The target, a ParB/RepB/Spo0J family partition protein from Bifidobacterium: MSNYQSDQIKLINTSLIDPHPDNPRKQIGDVTDLAASIKANGLLSPLSVVPHGQRYRVIAGHRRLAACKQAGTGAVPCFVLDLDPLQQLEAMVTENCQREQLTTMEEADAIQG

The starting design, a 65-residue minibinder: HQQQQQQEELEEELEQLLEDLEQYMQILMQFAQQPNNGENSRLIYRIFRLIMRRMRMYRAALRAL

Here is the predicted structure of the unmutated complex.
């Protein structure tokens, strides 16, 4: 079991959190259902962010950030990572591939039977 | 008995994922064009392989549809 991230969950106001500038998905789409769930239950999966000056940039959780902002959520749980720009790229590529690939491949398998 | 609308939406989703990976590759190549030490060069290569592997998987999924 890898244990490189100790439990360093911090509550960070969403007003200080920005989408990562290198995220290719500039349009997040409709997050209304996700925002309603967050308003009802809170954000259960922390965002992953890196510090940038006095602010933070999302590494994982861009849809969740957008939904938190739409829900009017203040501070949210975040993992704060210490990554340089190239490590940030690796983390974003890895997260994007794993999350998006799993959902899309599951749907493709269902169509094919 | 085909679910043509669902298949078309899935094809578009896979194509968007490929476009995302192409943009990540473009960013990676910008890092590769700078002077890099041995650690950064190894990381760049690792990211390149990750992107290429996923592009092959998405392209294979598109062919299967």
């Amino acid at each position: 079991m890898s244990n490189y991230q100790s439990d360093q969950i911090k509550l960070i106001n969403t007003s200080l959190i920005d989408p990562h500038p290198d995220n290719p998905r500039k349009q997040i789409g409709d997050v209304t259902d996700l925002a309603a769930s967050i308003k009802a239950n809170g954000l259960l999966s922390p965002l992953s962010v890196v510090p940038h000056g006095q602010r933070y940039r999302v590494i994982a959780g861009h849809r969740r950030l957008a939904a938190c902002k739409q829900a009017g959520t203040g501070a949210v749980p975040c993992f704060v990572l210490d990554l340089d720009p190239l490590q940030q790229l690796e983390a974003m590529v890895t997260e994007n591939c794993q999350r998006e690939q799993l959902t899309t491949m599951e749907e493709a398998d269902a169509i094919q039977g | 008995h085909q679910q043509q609308q669902q298949q078309e939406e899935l094809e578009e989703e896979l194509e968007q994922l490929l476009e995302d990976l192409e943009q990540y590759m473009q960013i990676l190549m910008q890092f590769a064009q700078q002077p890099n030490n041995g650690e950064n060069s190894r990381l760049i290569y690792r990211i390149f392989r990750l992107i290429m592997r996923r592009m092959r998987m998405y392209r294979a999924a598109l062919r299967a549809l």

The site comprised a nonpolar helical stretch of the target (P85, L86, L89, M92, V93), the adjacent D22–R25 loop, and a region running from C97 to Q112. Both binder helices lay against it, with binder D20 and R46 forming salt bridges to target R25 and E90. All structures and binding effects here were computed, not measured, and may be mistaken.

Q16M/L43Y was a large predicted loss for binding. Binder L43 had rested against target L86, Q87 and E90, whereas tyrosine kept only L86, and M16 merely grazed target R25. The ring may have fitted poorly where leucine had sat, although either substitution could have been responsible.

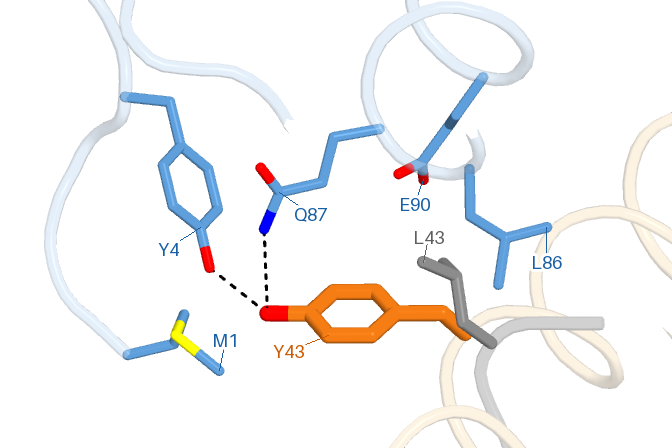
L43Y with target L86, Q87 and E90, showing the old side chain in gray, the new in orange and the target in blue. In every panel, a dashed line is a polar contact in that particular model; some don't hold up in repeat predictions, and the text doesn't count them.

Introducing L50H/R54M gave steady predicted binding. The more polar histidine lost leucine's contact with target V93 and only brushed T94, while M54 retained target C97 and added Q98. Binder Y24 also reached C97, so gains may have offset losses.

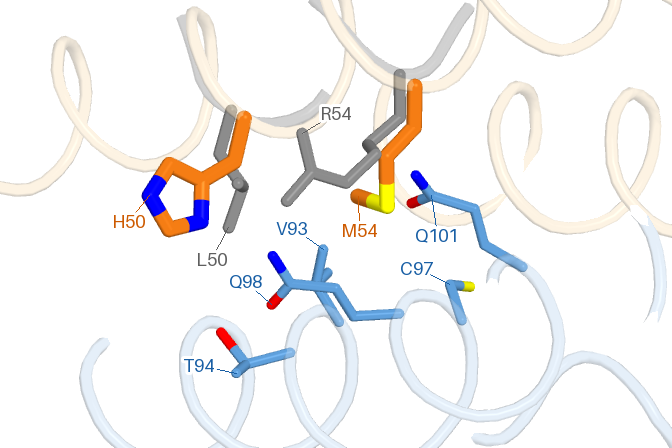
L50H/R54M with target V93, T94, C97 and Q98.

The L17Y/Q23Y variant was expected to bind about as tightly as the best design so far. Each tyrosine kept the old contacts and extended to the target loop, Y17 to R25 and Y23 to D22, while binder L10 lost target T104. Covering more of this polar surface apparently brought no net benefit.

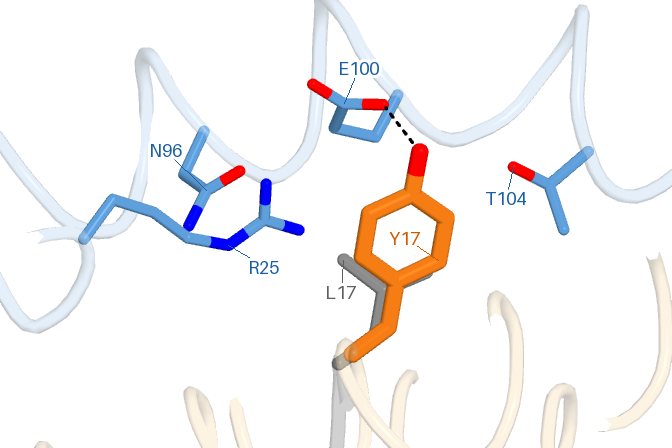
L17Y with target R25, E100 and T104.

Y24S/I44K, one substitution in each binder helix, greatly weakened predicted binding. No reliable bound arrangement emerged. Y24 had spanned target P24, L89, M92 and V93, and I44 had lain against target L86. Shrinking the former and placing a charge at the latter could each have undermined the nonpolar center of the interface.

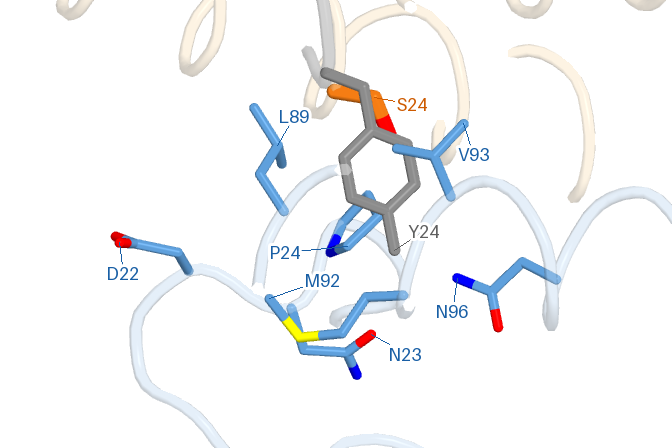
Y24S with target P24, L89, M92 and V93.

Given L17M/L43M, the design was expected to roughly equal the best design so far. M17 gave up target E100 and T104 for a glancing contact with R25. Unlike the earlier tyrosine, M43 preserved the contacts with target L86, Q87 and E90, suggesting that a flexible nonpolar chain could stand in for leucine.

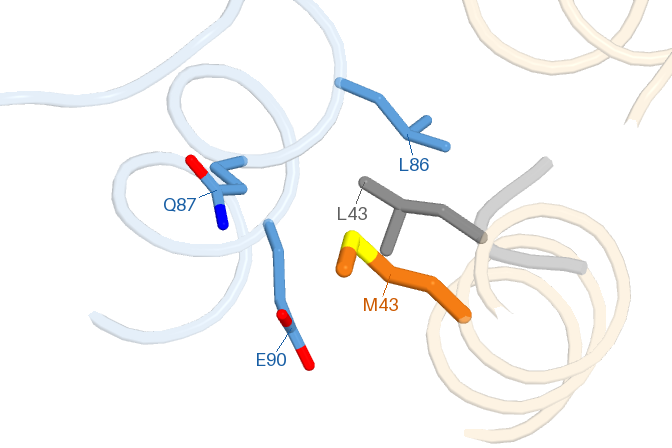
L43M with target L86, Q87 and E90.

With F31L/A61M, the design likely ranked far below the best design so far. Binder F31 had covered target P85, L86 and L89, and A61 had met target M105. Neither replacement held a stable contact, the binder shifted, and its L10 left target T104, E107 and A108. A smaller residue at one end and a bulkier one at the other could each have unseated it.

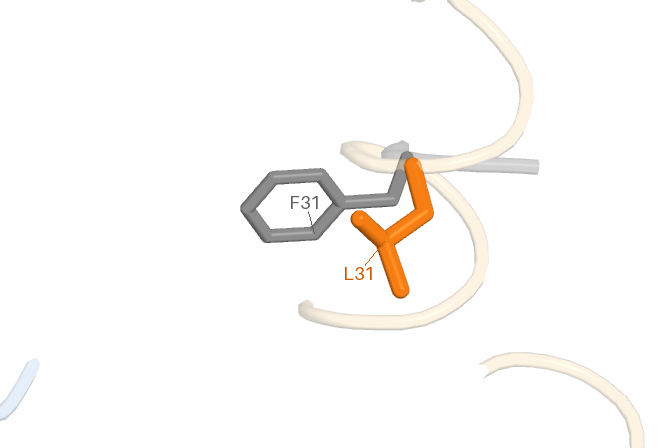
F31L with the previous binder overlaid on the new pose and no target residue near enough to draw.

L50F/R54A/A61I was about neutral for predicted binding. F50 kept target V93 and T94 and reached C97, perhaps compensating for the contact lost when R54 was shortened. I61 only skimmed target M105 and A108.

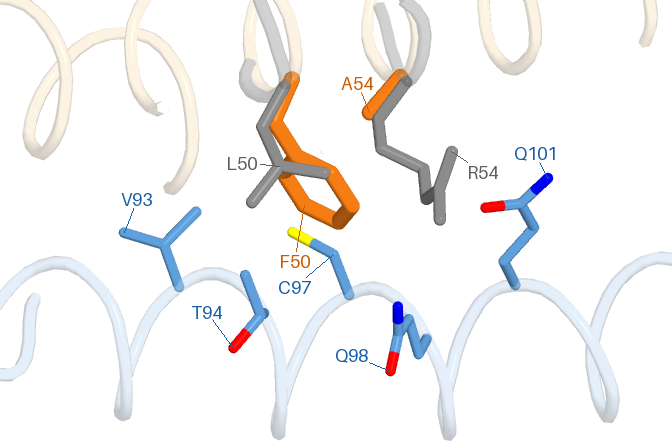
L50F/R54A with target V93, T94 and C97.

Introducing D20Y/I51M/A64K led to looser predicted binding. Y20 still lay against target P24 and R25 but could not replace aspartate's salt bridge to R25. M51 retained target V93, and K64 kept a backbone hydrogen bond to target Q112, leaving the lost charge pair as the most plausible cause.

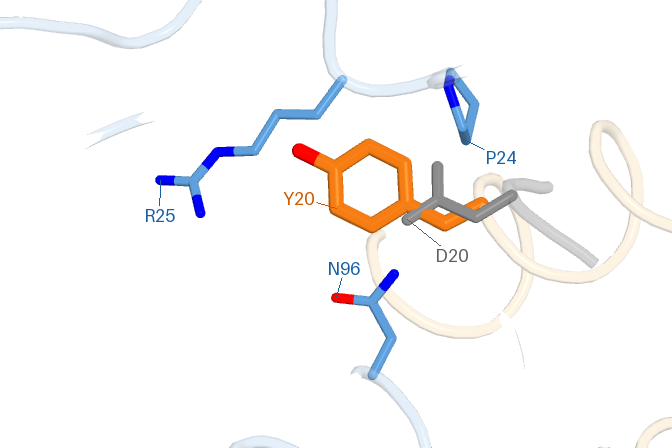
D20Y with target P24 and R25.

The E13R/F31M variant was expected to bind more weakly than the best design so far. R13 exchanged a likely repulsion from target E100 for a salt bridge with E107, which looked favorable. M31, however, held target P85 and L86 without reaching L89, and losing the broad aromatic face may have outweighed the new charge pair.

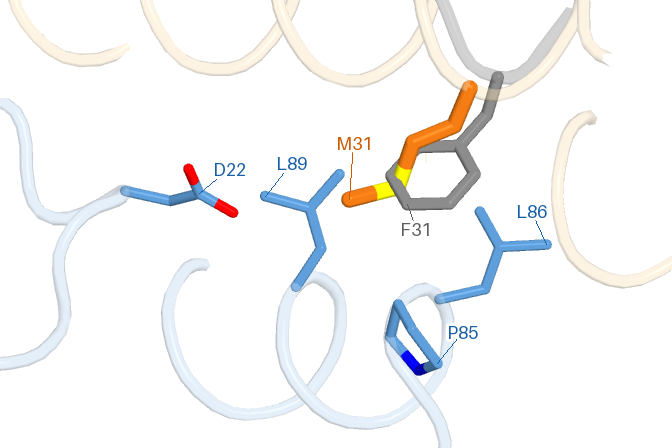
F31M with target P85, L86 and L89.

L10M/L17K/L50M, spread over both binder helices, strengthened predicted binding and was carried forward. M10 traded target T104 for nonpolar I111 while keeping E107 and A108. K17 formed a salt bridge with target E100, which leucine could not do, despite lying near positively charged R25. M50 kept target V93 and T94, and binder R54 gained a hydrogen bond to the target C97 backbone. The individual contributions could not be separated.

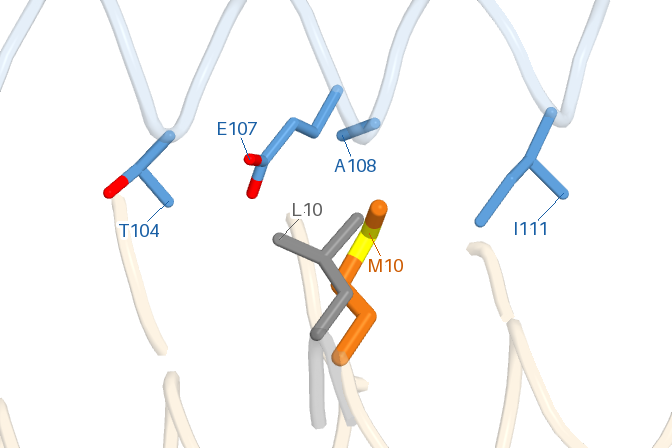
L10M with target T104, E107, A108 and I111.

Given I27T/Q30R, the design was expected to surpass the best design so far, and both substitutions joined the previous three. T27 retained isoleucine's contacts with target D22 and L89. Q30 had made no lasting contact, whereas R30 just reached D22, and binder K17 settled against target E100. A hydroxyl and a positive charge may have suited the surroundings of acidic D22, though no salt bridge to it appeared.

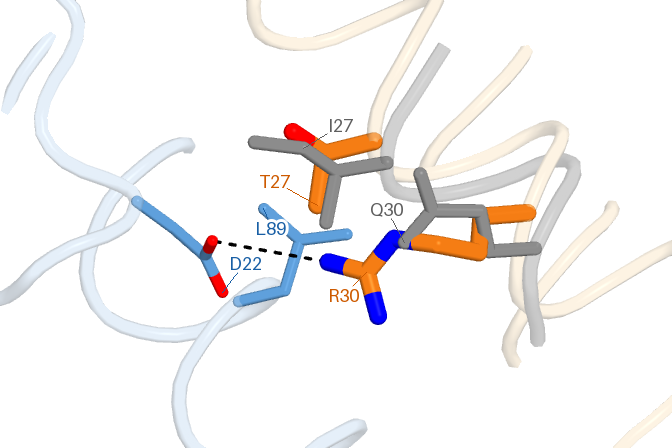
I27T/Q30R with target D22 and L89.

With Y24F/F31L/N40I, the design likely ranked below the best design so far. F24 kept tyrosine's partners, which now included target N96, and L31 still met target P85, L86 and L89. I40 touched target L86 more lightly than asparagine had, and binder L43 and I47 lost target Q87 and V93, respectively. The fit may have loosened around L86, but the contacts did not single out a cause.

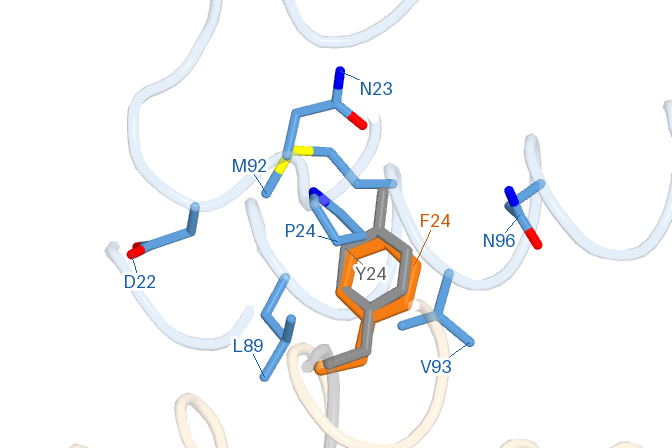
Y24F with target P24, L89, M92, V93 and N96.

Q6R/Q23V/Y24F was essentially neutral for predicted binding. Binder position 6 stayed clear of the target, V23 met target P24 as glutamine had, and F24 again preserved the ring's contacts. This suggested that the preceding loss had come from F31L, N40I or both.

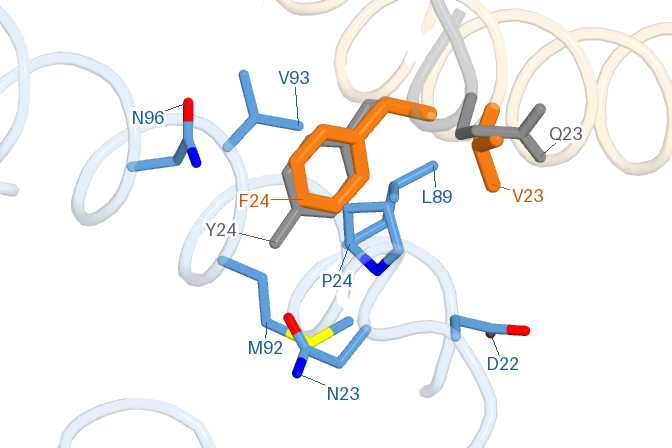
Q23V/Y24F with target P24, L89, M92, V93 and N96.

Introducing H1P/Y24F left predicted binding steady. Neither histidine nor proline engaged the target from the binder's terminus, making this nearly a test of Y24F alone. The same contacts persisted, so the tyrosine hydroxyl appeared dispensable.

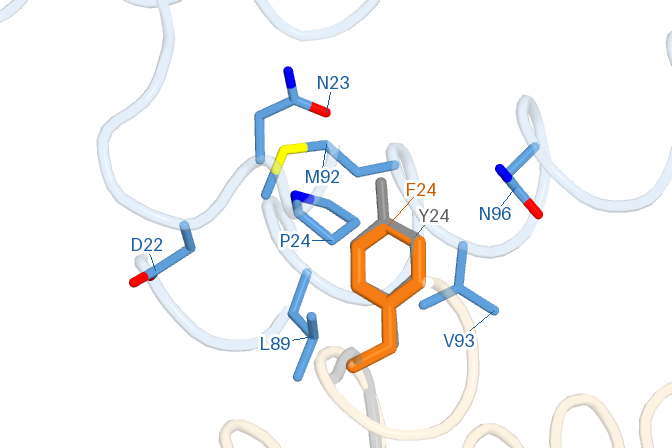
Y24F with target P24, L89, M92, V93 and N96.

The Q7K/A61S variant was expected to bind about as tightly as the best design so far. Binder position 7 made no stable contact before or after, and serine gave up only alanine's faint touch on target A108. Both positions appeared peripheral in this design.

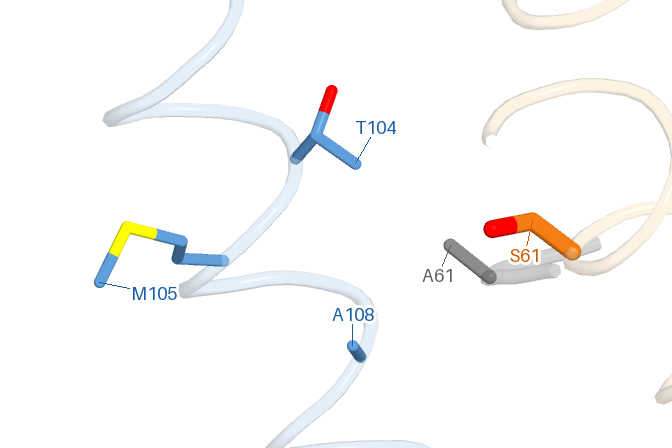
A61S with target T104, M105 and A108.

Q7F/L14M/I44Y, in the binder's two helices, greatly weakened predicted binding. F7 remained off the target, and M14 lost a marginal contact with target T104. Y44 only grazed target L86, where isoleucine had sat snugly, while binder Y24 and I47 lost target N96 and V93, respectively. The bulky ring may have disturbed the central packing, although it was not tested alone.

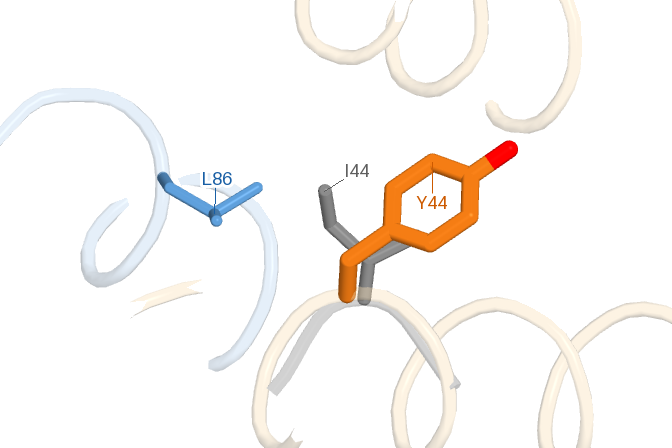
I44Y with target L86.

The best design overall, predicted to bind better than the start, carried L10M/L17K/I27T/Q30R/L50M: HQQQQQQEEMEEELEQKLEDLEQYMQTLMRFAQQPNNGENSRLIYRIFRMIMRRMRMYRAALRAL

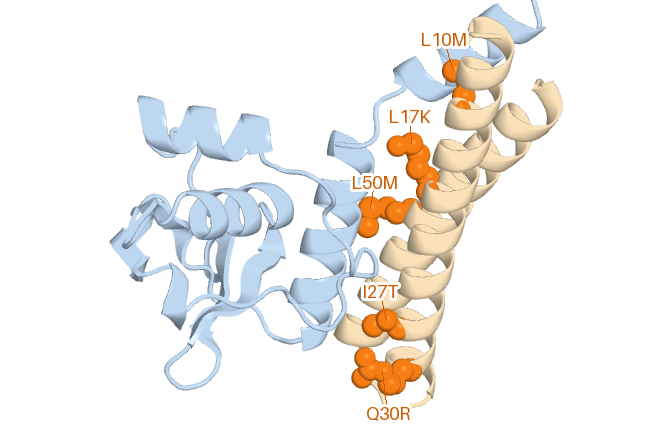
The final complex, with the target pale blue, the binder pale orange and the substituted side chains as orange spheres.

The predictions favored a close-fitting nonpolar center. It comprised an aromatic ring at binder position 24, either tyrosine or phenylalanine, over target P24, L89, M92 and V93; phenylalanine at 31 over target P85, L86 and L89; and aliphatic side chains at 28, 43, 44, 47 and 51 along target L86, L89 and V93. Around this center, the favored design paired binder K17, D20 and R46 with target E100, R25 and E90, placed M10 against target A108 and I111, and set T27 and R30 near target D22. Binder positions 23, 50 and 54 tolerated varied chemistry.

The predictions argued against serine at binder position 24, replacing F31 or D20, tyrosine at 43 or 44, and lysine at 44. Each warning came from combined substitutions, but together they pointed to preserving the shape of the center and matching the target's charges at its edge.